The target is a Clan AA aspartic protease from Chloroflexota, possibly a single domain of it: MGHIYVDSIIQSKDGERTVKMSVDTGSTFSMLPQALVAELAMMQLPGWKQKVELADGSVKEYPVAIGTIEVAGRKSTGERVLIAEVSEPVLGVLTLEALGLTVDPTTREVKASRSWQARGPWEARPIA

The starting binder is a nanobody, numbered sequentially rather than by an antibody scheme: EVQLVESGGGLVQAGGSLRLSCVASGITVEDSYLAWYRQPPGNERDWVATIYDDIPAYADSVKGRFTVSRDNAKNTLYLQMNSLEPEDTATYYCWDQENNIWGQGTLVTVSS

Predicted starting complex, target first:
């Protein structure tokens, strides 16, 4: 099945890049390649690894970076993303929710979520 | 020359509070990626908290009890620690990403 892509602005204190991100509603976390993280000098959390359970039940660990992701004029600051060996950046469910965006299953487009306000601000979440 | 100096550690009873300070020189805390880490005795350093572009982020184990903040005029990063538990016993470090510099640490001991 075809992939959904969105133009995204990835920001750090040292700059920004506009990239196409592959939208993957099956991925909890957004993922960026190490080269992009390094180019932007994104904040990396040394020694901190995010464990992810894969579909086969195995667990993989990923380093974590922090940055700002903007899609469709909506910005999530302090967004934690996985650093992964991906050929292109992946926009995951947590980032979509932080931005108040969802995928329209009929049009295969990213659009504003009706319940964006129920998710609260994208800064550090008080309940997690 | 970048230096980070932590202070404010000490012995405190469980349930108590402490505020840690990290005074920076050679960098501006407003323009830097800084974080708090801690190293419990016999363990590896664990991330505790950071401020990213004025947005705080916390490890799950401290969320709701610890608050990170900064005072740009004093060039200082703070960690307010409330409702302390014995598991919070560790040496606490301030870290600067750009220069990969750690402070010397300040010891926090929480007694039951």
């Amino acid at each position: 099945m075809g992939h959904i892509y969105v133009d995204s602005i990835i920001q750090s204190k040292d700059g920004e890049r506009t990239v196409k991100m592959s939208v993957d509603t099956g991925s909890t976390f957004s993922m960026l390649p190490q080269a992009l993280v390094a180019e932007l000098a994104m904040m990396q959390l040394p020694g901190w690894k995010q464990k992810v359970e894969l579909a086969d039940g195995s667990v993989k660990e990923y380093p974590v970076a922090i940055g700002t992701i903007e899609v469709a004029g909506r910005k999530s600051t302090g967004e934690r993303v996985l650093i992964a060996e991906v050929s292109e950046p992946v926009l995951g469910v947590l980032t979509l929710e932080a931005l108040g965006l969802t995928v329209d299953p009929t049009t295969r487009e990213v659009k504003a979520s009706r319940s964006w306000q129920a998710r609260g601000p994208w800064e550090a979440r008080p309940i997690a | 020359e970048v230096q980070l100096v932590e202070s404010g550690g000490g012995l405190v009873q469980a349930g108590g509070s402490l505020r840690l300070s990290c005074v920076a020189s050679g960098i501006t805390v407003e323009d830097s990626y800084l974080a708090w880490y801690r190293q419990p005795p016999g363990n590896e350093r664990d991330w505790v908290a950071t401020i990213y572009d004025d947005i705080p982020a916390y490890a799950d184990s401290v969320k709701g009890r610890f608050t990170v903040s900064r005072d740009n005029a004093k060039n200082t990063l703070y960690l307010q620690m409330n409702s302390l538990e014995p598991e919070d016993t560790a040496t606490y470090y301030c870290w600067d990403q750009e220069n990969n510099i750690w402070g010397q640490g300040t010891l926090v001991t929480v007694s039951s």

All structures and outcomes here are computed, not measured, with binding predicted from a model's score for the interface.

The first variant, Y33R/Y52F, changes two binder tyrosines. In CDR1, Y33 lies against target K13 and M43 and hydrogen-bonds to the K13 backbone; in CDR2, Y52 covers target M43, I66, G67, T77 and G78. By the score it is far inferior to the starting design, which remains the template. No reliable pose emerges. Arginine may repel K13, but the missing hydroxyl at 52 could also matter.

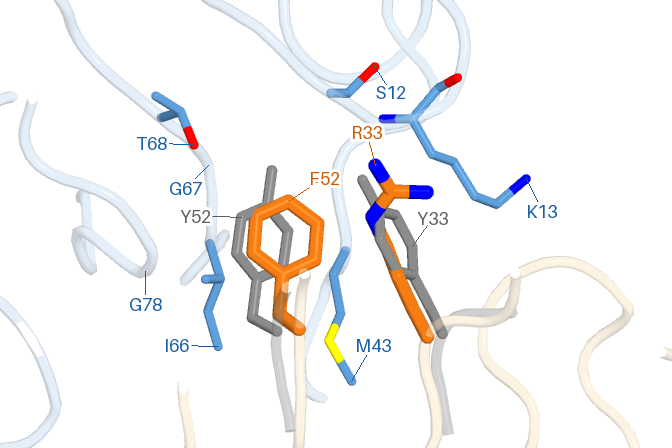
Y33R/Y52F laid onto the template's pose near target K13, M43 and I66, with old side chains gray, new ones orange and target residues blue. These views use one predicted model apiece and draw its polar contacts as dashes; the text counts only contacts that most of the models share.

Y33D/Y58R replaces the same Y33 along with CDR2's Y58, which only grazes target R80. This variant scores as inferior. D33 forms a salt bridge with target K13, but R58 finds no steady partner, the pose shifts, and binder E98 loses its own bridge to K13. The rearrangement may cancel any benefit of the acid.

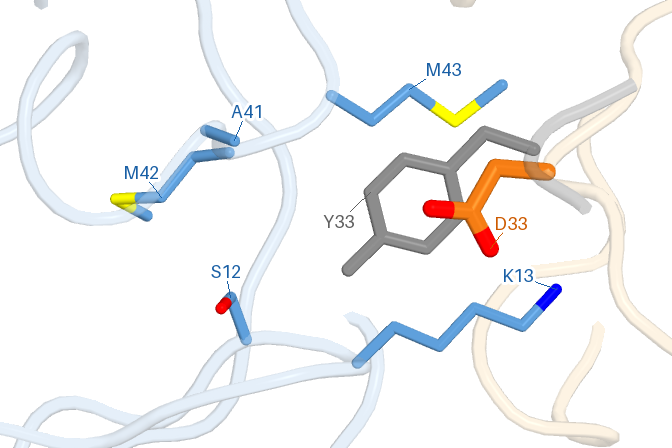
Y33D beside target K13, M42 and M43.

Y33E/Q97W pairs a longer acid at 33 with a replacement in CDR3, where Q97 touches target M43 and hydrogen-bonds to the backbone of M42 and Q44. The result is superior by the score and becomes the template. E33 bridges to K13 while touching M43, and W97 lies against both methionines. Binder W47, W95 and W102 gain contacts with target R80, M43 and P46, respectively. Charge pairing and methionine burial could both contribute.

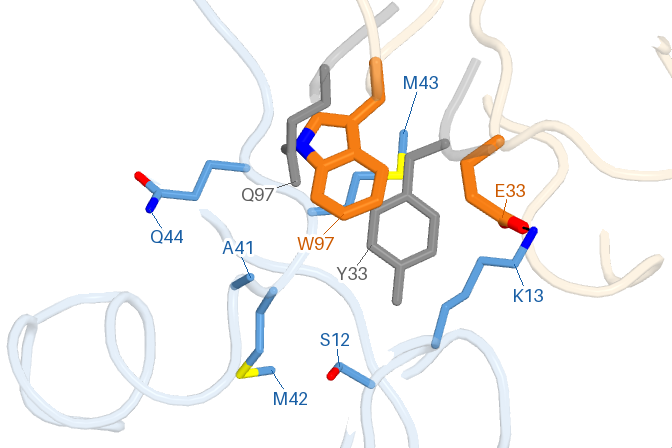
Y33E/Q97W with target K13, M42, M43 and Q44.

In D53W/W97Y, the residues replaced are CDR2's D53, which rests on target T77, and the new tryptophan over the methionines. The score falls sharply. W53 spreads across target Q11, S12, K13, T68 and T77, while Y97 keeps both methionines and hydrogen-bonds to the target's A41 backbone. These added contacts do not explain such an inferior result.

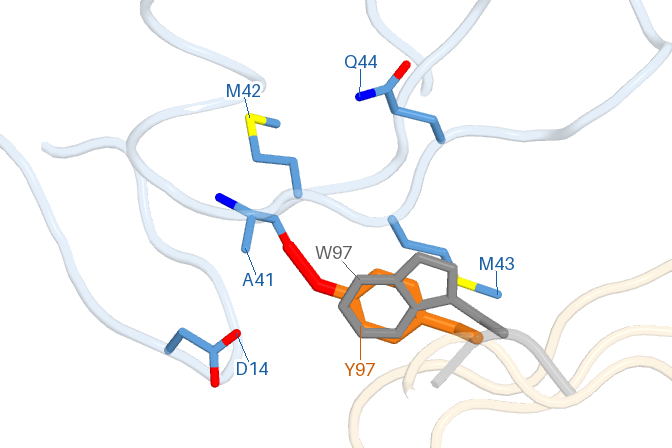
W97Y near target A41, M42 and M43.

E33I/D53F puts hydrophobic side chains in place of two binder acids, one against target K13 and M43, the other against T77. It proves far inferior, and the model cannot place it with confidence. Leaving a lysine beside isoleucine may be unfavorable, and both aromatics tried at 53 accompany large losses.

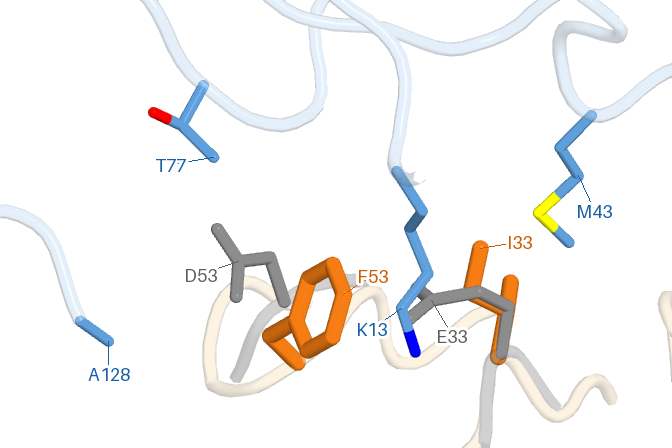
E33I/D53F overlaid on the template's pose, with target K13, M43 and T77.

D53Q/Y58F removes the charge beside target T77 and the hydroxyl from the ring that brushes target R80. The score rates this variant superior, and both replacements are carried forward. Q53 still rests on T77, F58 has no steady contact, and binder K63 comes near the like-charged R80. Nothing in those contacts accounts for the gain.

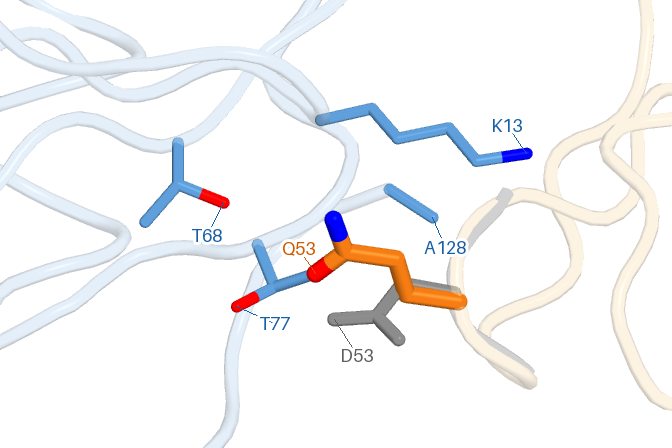
D53Q near target K13, T68 and T77.

Y52L/W95H shrinks two binder aromatics: Y52, on the patch around target I66, and CDR3's W95, on target M43 and P46. The pair is inferior to the template. The nanobody adopts a different pose, with L52 on target W48 and V64 and H95 just reaching R80, suggesting that one or both large rings help set its orientation.

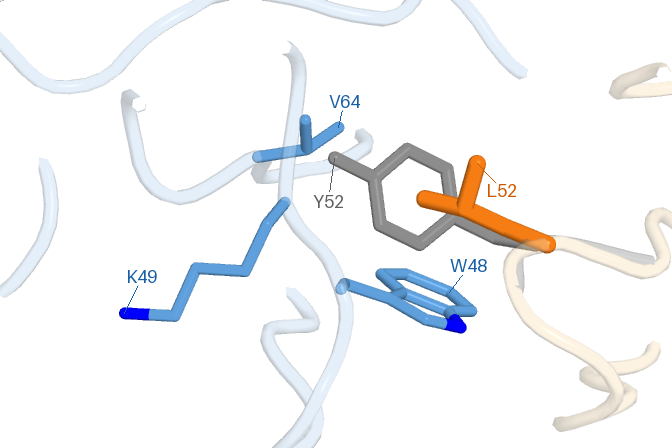
Y52L near target W48, K49 and V64, with the old binder laid onto the new pose.

I55K/A57D adds two charges to CDR2, where I55 touches target T77 and A57 has no steady partner. Superior by the score, this becomes the new template. K55 hydrogen-bonds to the T77 backbone, and D57 forms a salt bridge with target R80. Both plausibly help by satisfying polar groups next to the patch under binder Y52, though their shares cannot be separated.

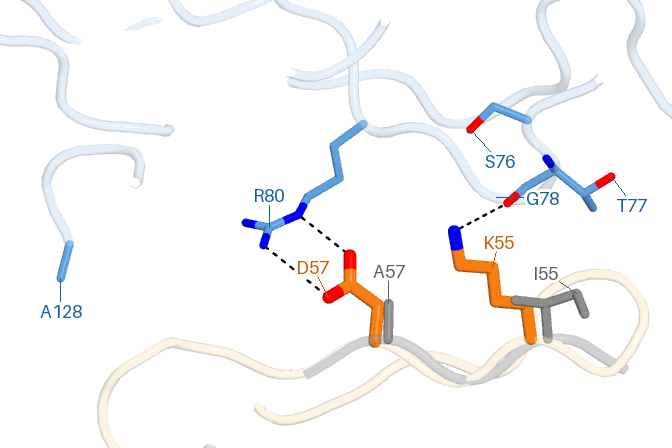
I55K/A57D with target T77, G78 and R80.

S32P/F58Y puts proline at a CDR1 position with no steady target contact and restores tyrosine where F58 now skims target R80. The variant comes out inferior. Neither position gains a contact, but target K13 loses its salt bridge with binder E33 and a hydrogen bond from the backbone of binder D31. Proline may reshape the loop, or the restored hydroxyl may carry a cost.

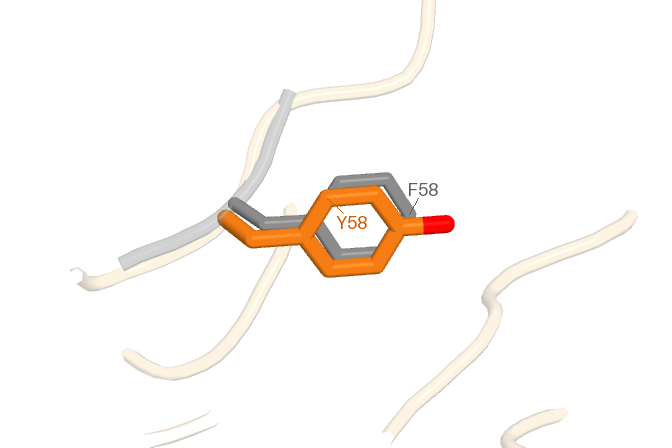
F58Y, with no target residue close enough to draw.

S32P/E98D combines that proline with a shorter acid in CDR3, where E98 pairs with target K13. The score is essentially unchanged, so the template stays. D98 keeps the pairing, binder E33 touches K13 without bridging to it, and W97 gains target Q44. The E33 bridge thus seems dispensable here, and suspicion for the previous loss moves toward F58Y, without proof.

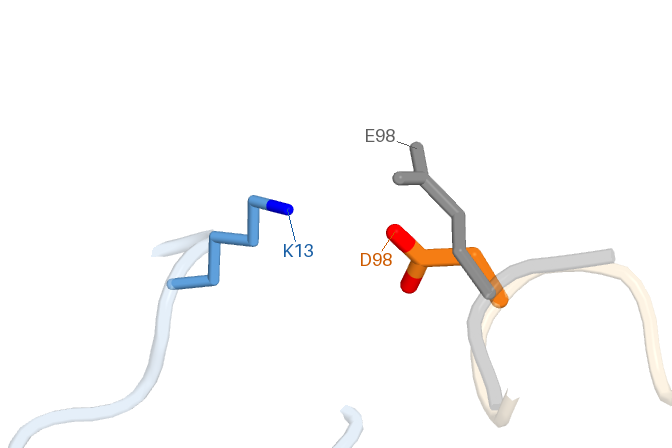
E98D beside target K13.

Y52T/D57W exchanges the binder's broadly packed tyrosine for a small residue, and its acid facing target R80 for a bulky one. The outcome is far inferior. In a shifted pose, T52 retains only target M43, while W57 lies against target W48 and R80. A ring at 57 apparently cannot make up for the lost packing and charge pairing.

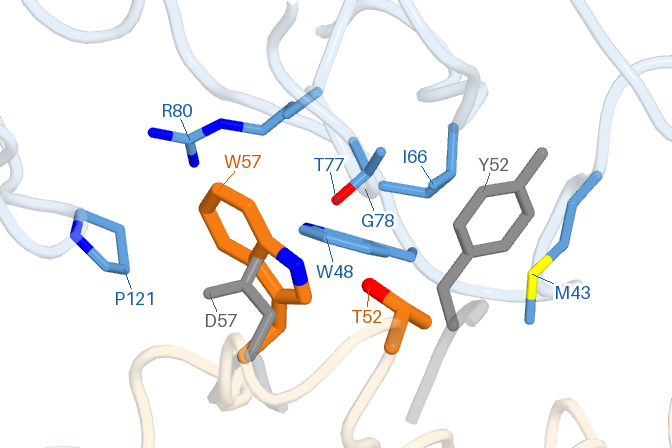
Y52T/D57W among target M43, W48, I66 and R80.

E33D/D57P alters the binder acids paired with target K13 and R80. By the score it is inferior by a wide margin. D33 touches only target M43, P57 makes glancing contacts, and binder Y52 loses M43. Binder D60 picks up R80, but this seemingly does not offset losing both original bridges, or any strain from proline.

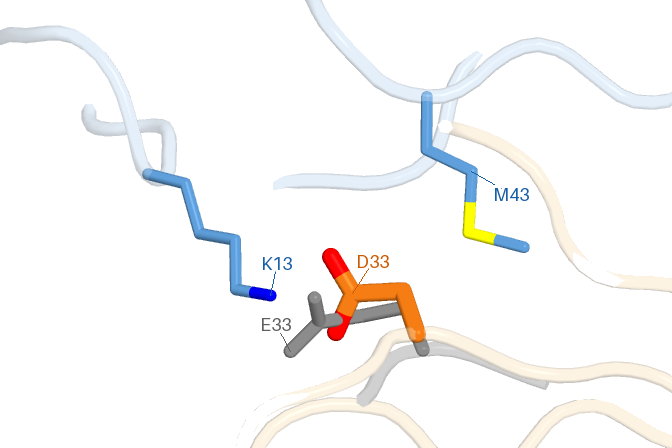
E33D with target K13 and M43.

Y52S/E98L removes the binder ring over target I66 and its neighbors, together with CDR3's salt bridge to target K13. This variant ranks far below the template and has no dependable pose. Serine is probably too small to cover the patch, and leucine offers the lysine no countercharge.

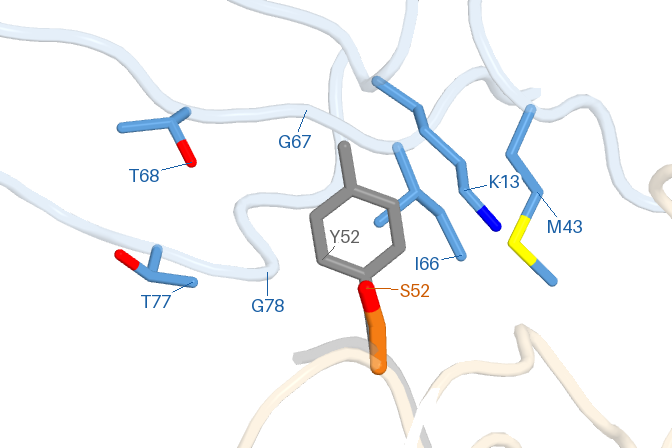
Y52S superimposed on the template's pose, near target M43, I66, G67 and T77.

Y52T/W97V puts small branched residues in place of two binder rings that share target M43. Again the score is far inferior. The pose shifts: T52 hydrogen-bonds to target R80, V97 touches target M43 and L45, and binder E33 loses both its partners. The new hydrogen bonds look like a poor exchange for broad aromatic packing.

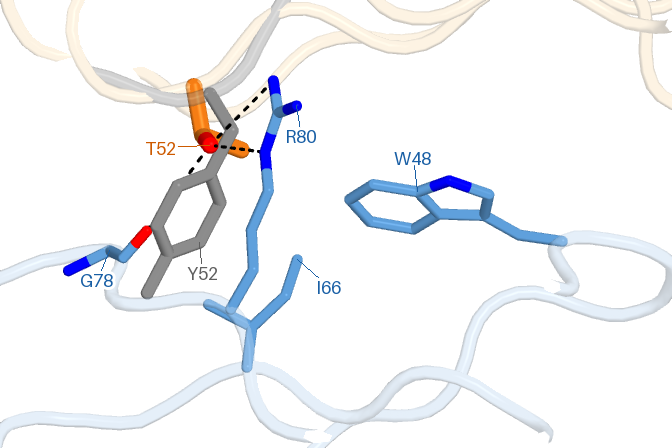
Y52T near target W48, I66 and R80, with the old binder laid onto the new pose.

With Y52R/D57F, a positive charge replaces the ring on the target's I66 patch, and a ring replaces the acid paired with target R80. The template is far superior to this variant, for which no convincing pose is found. Arginine likely suits a largely nonpolar patch near R80 poorly, and phenylalanine cannot form the salt bridge.

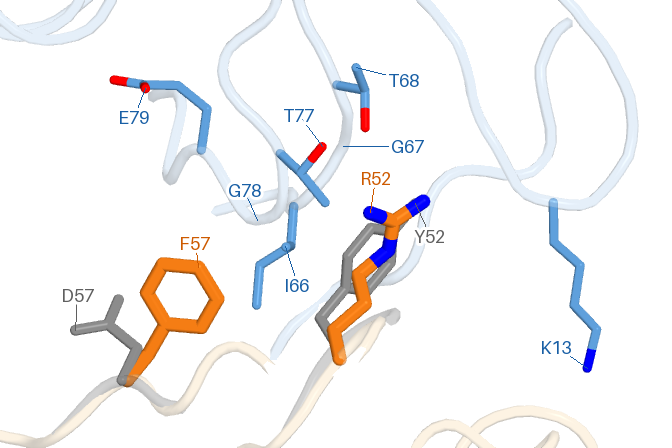
Y52R/D57F laid onto the template's pose, with target I66, G67, T77 and G78.

D57A/W97Q restores two starting residues, giving up the acid at target R80 and the tryptophan on target M42 and M43. The reversion is markedly inferior, with a large drop in score. A57 has no steady contact, Q97 touches only M43, and the pose shifts, costing binder E33 its bridge and W102 its contact with target P46. This suggests that D57, W97 or both contribute to the earlier gains.

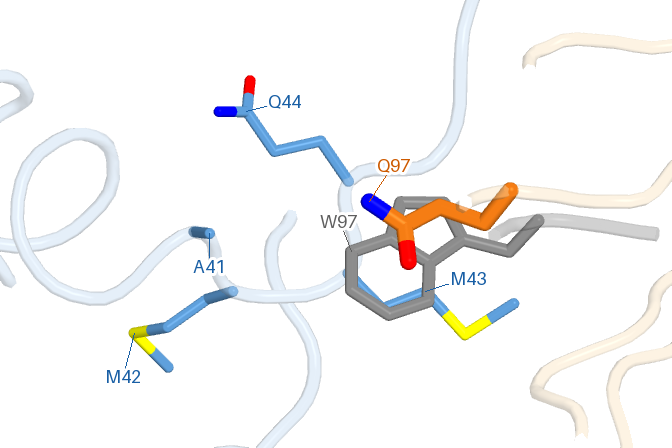
W97Q beside target M42, M43 and Q44.

The best design, far superior to the start by the score and with a confidently predicted interface, carries Y33E/D53Q/I55K/A57D/Y58F/Q97W: EVQLVESGGGLVQAGGSLRLSCVASGITVEDSELAWYRQPPGNERDWVATIYQDKPDFADSVKGRFTVSRDNAKNTLYLQMNSLEPEDTATYYCWDWENNIWGQGTLVTVSS

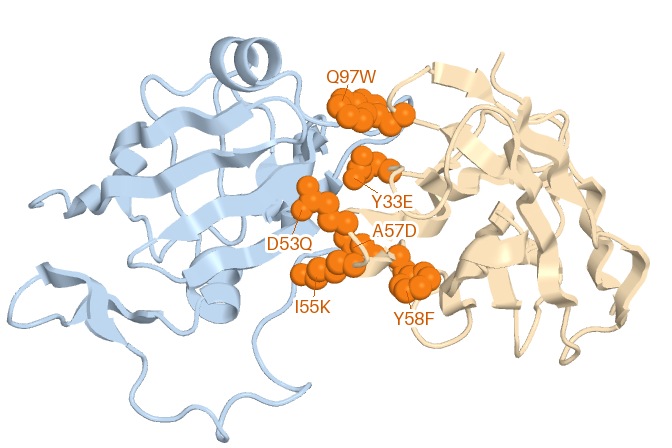
The whole final complex, with the target pale blue, the binder pale orange and side chains that differ from the start as orange spheres.

The predictions favor an aromatic core flanked by acids, although paired replacements leave each residue's share uncertain. On the binder, that means tyrosine at 52 over target M43, I66, G67, T77 and G78, and tryptophans at 95 and 97 over target M42, M43 and P46. Framework Y37, W47 and W102, never varied, extend the cover across target L45, P46 and W48. Binder acids at 33 and 98 face target K13, with glutamate preferred at 33 and either length apparently tolerated at 98, while aspartate at 57 meets target R80. Binder Q53 and K55 provide polar side chains beside target T77, and F58 is favored for no evident structural reason.

The predictions disfavor variants that replace Y52, shrink the tryptophans at 95 or 97, put an aromatic at 53, or remove the acids facing K13 and R80. Extra contacts alone do not promise better predicted binding, and every variant that moves the pose scores as inferior.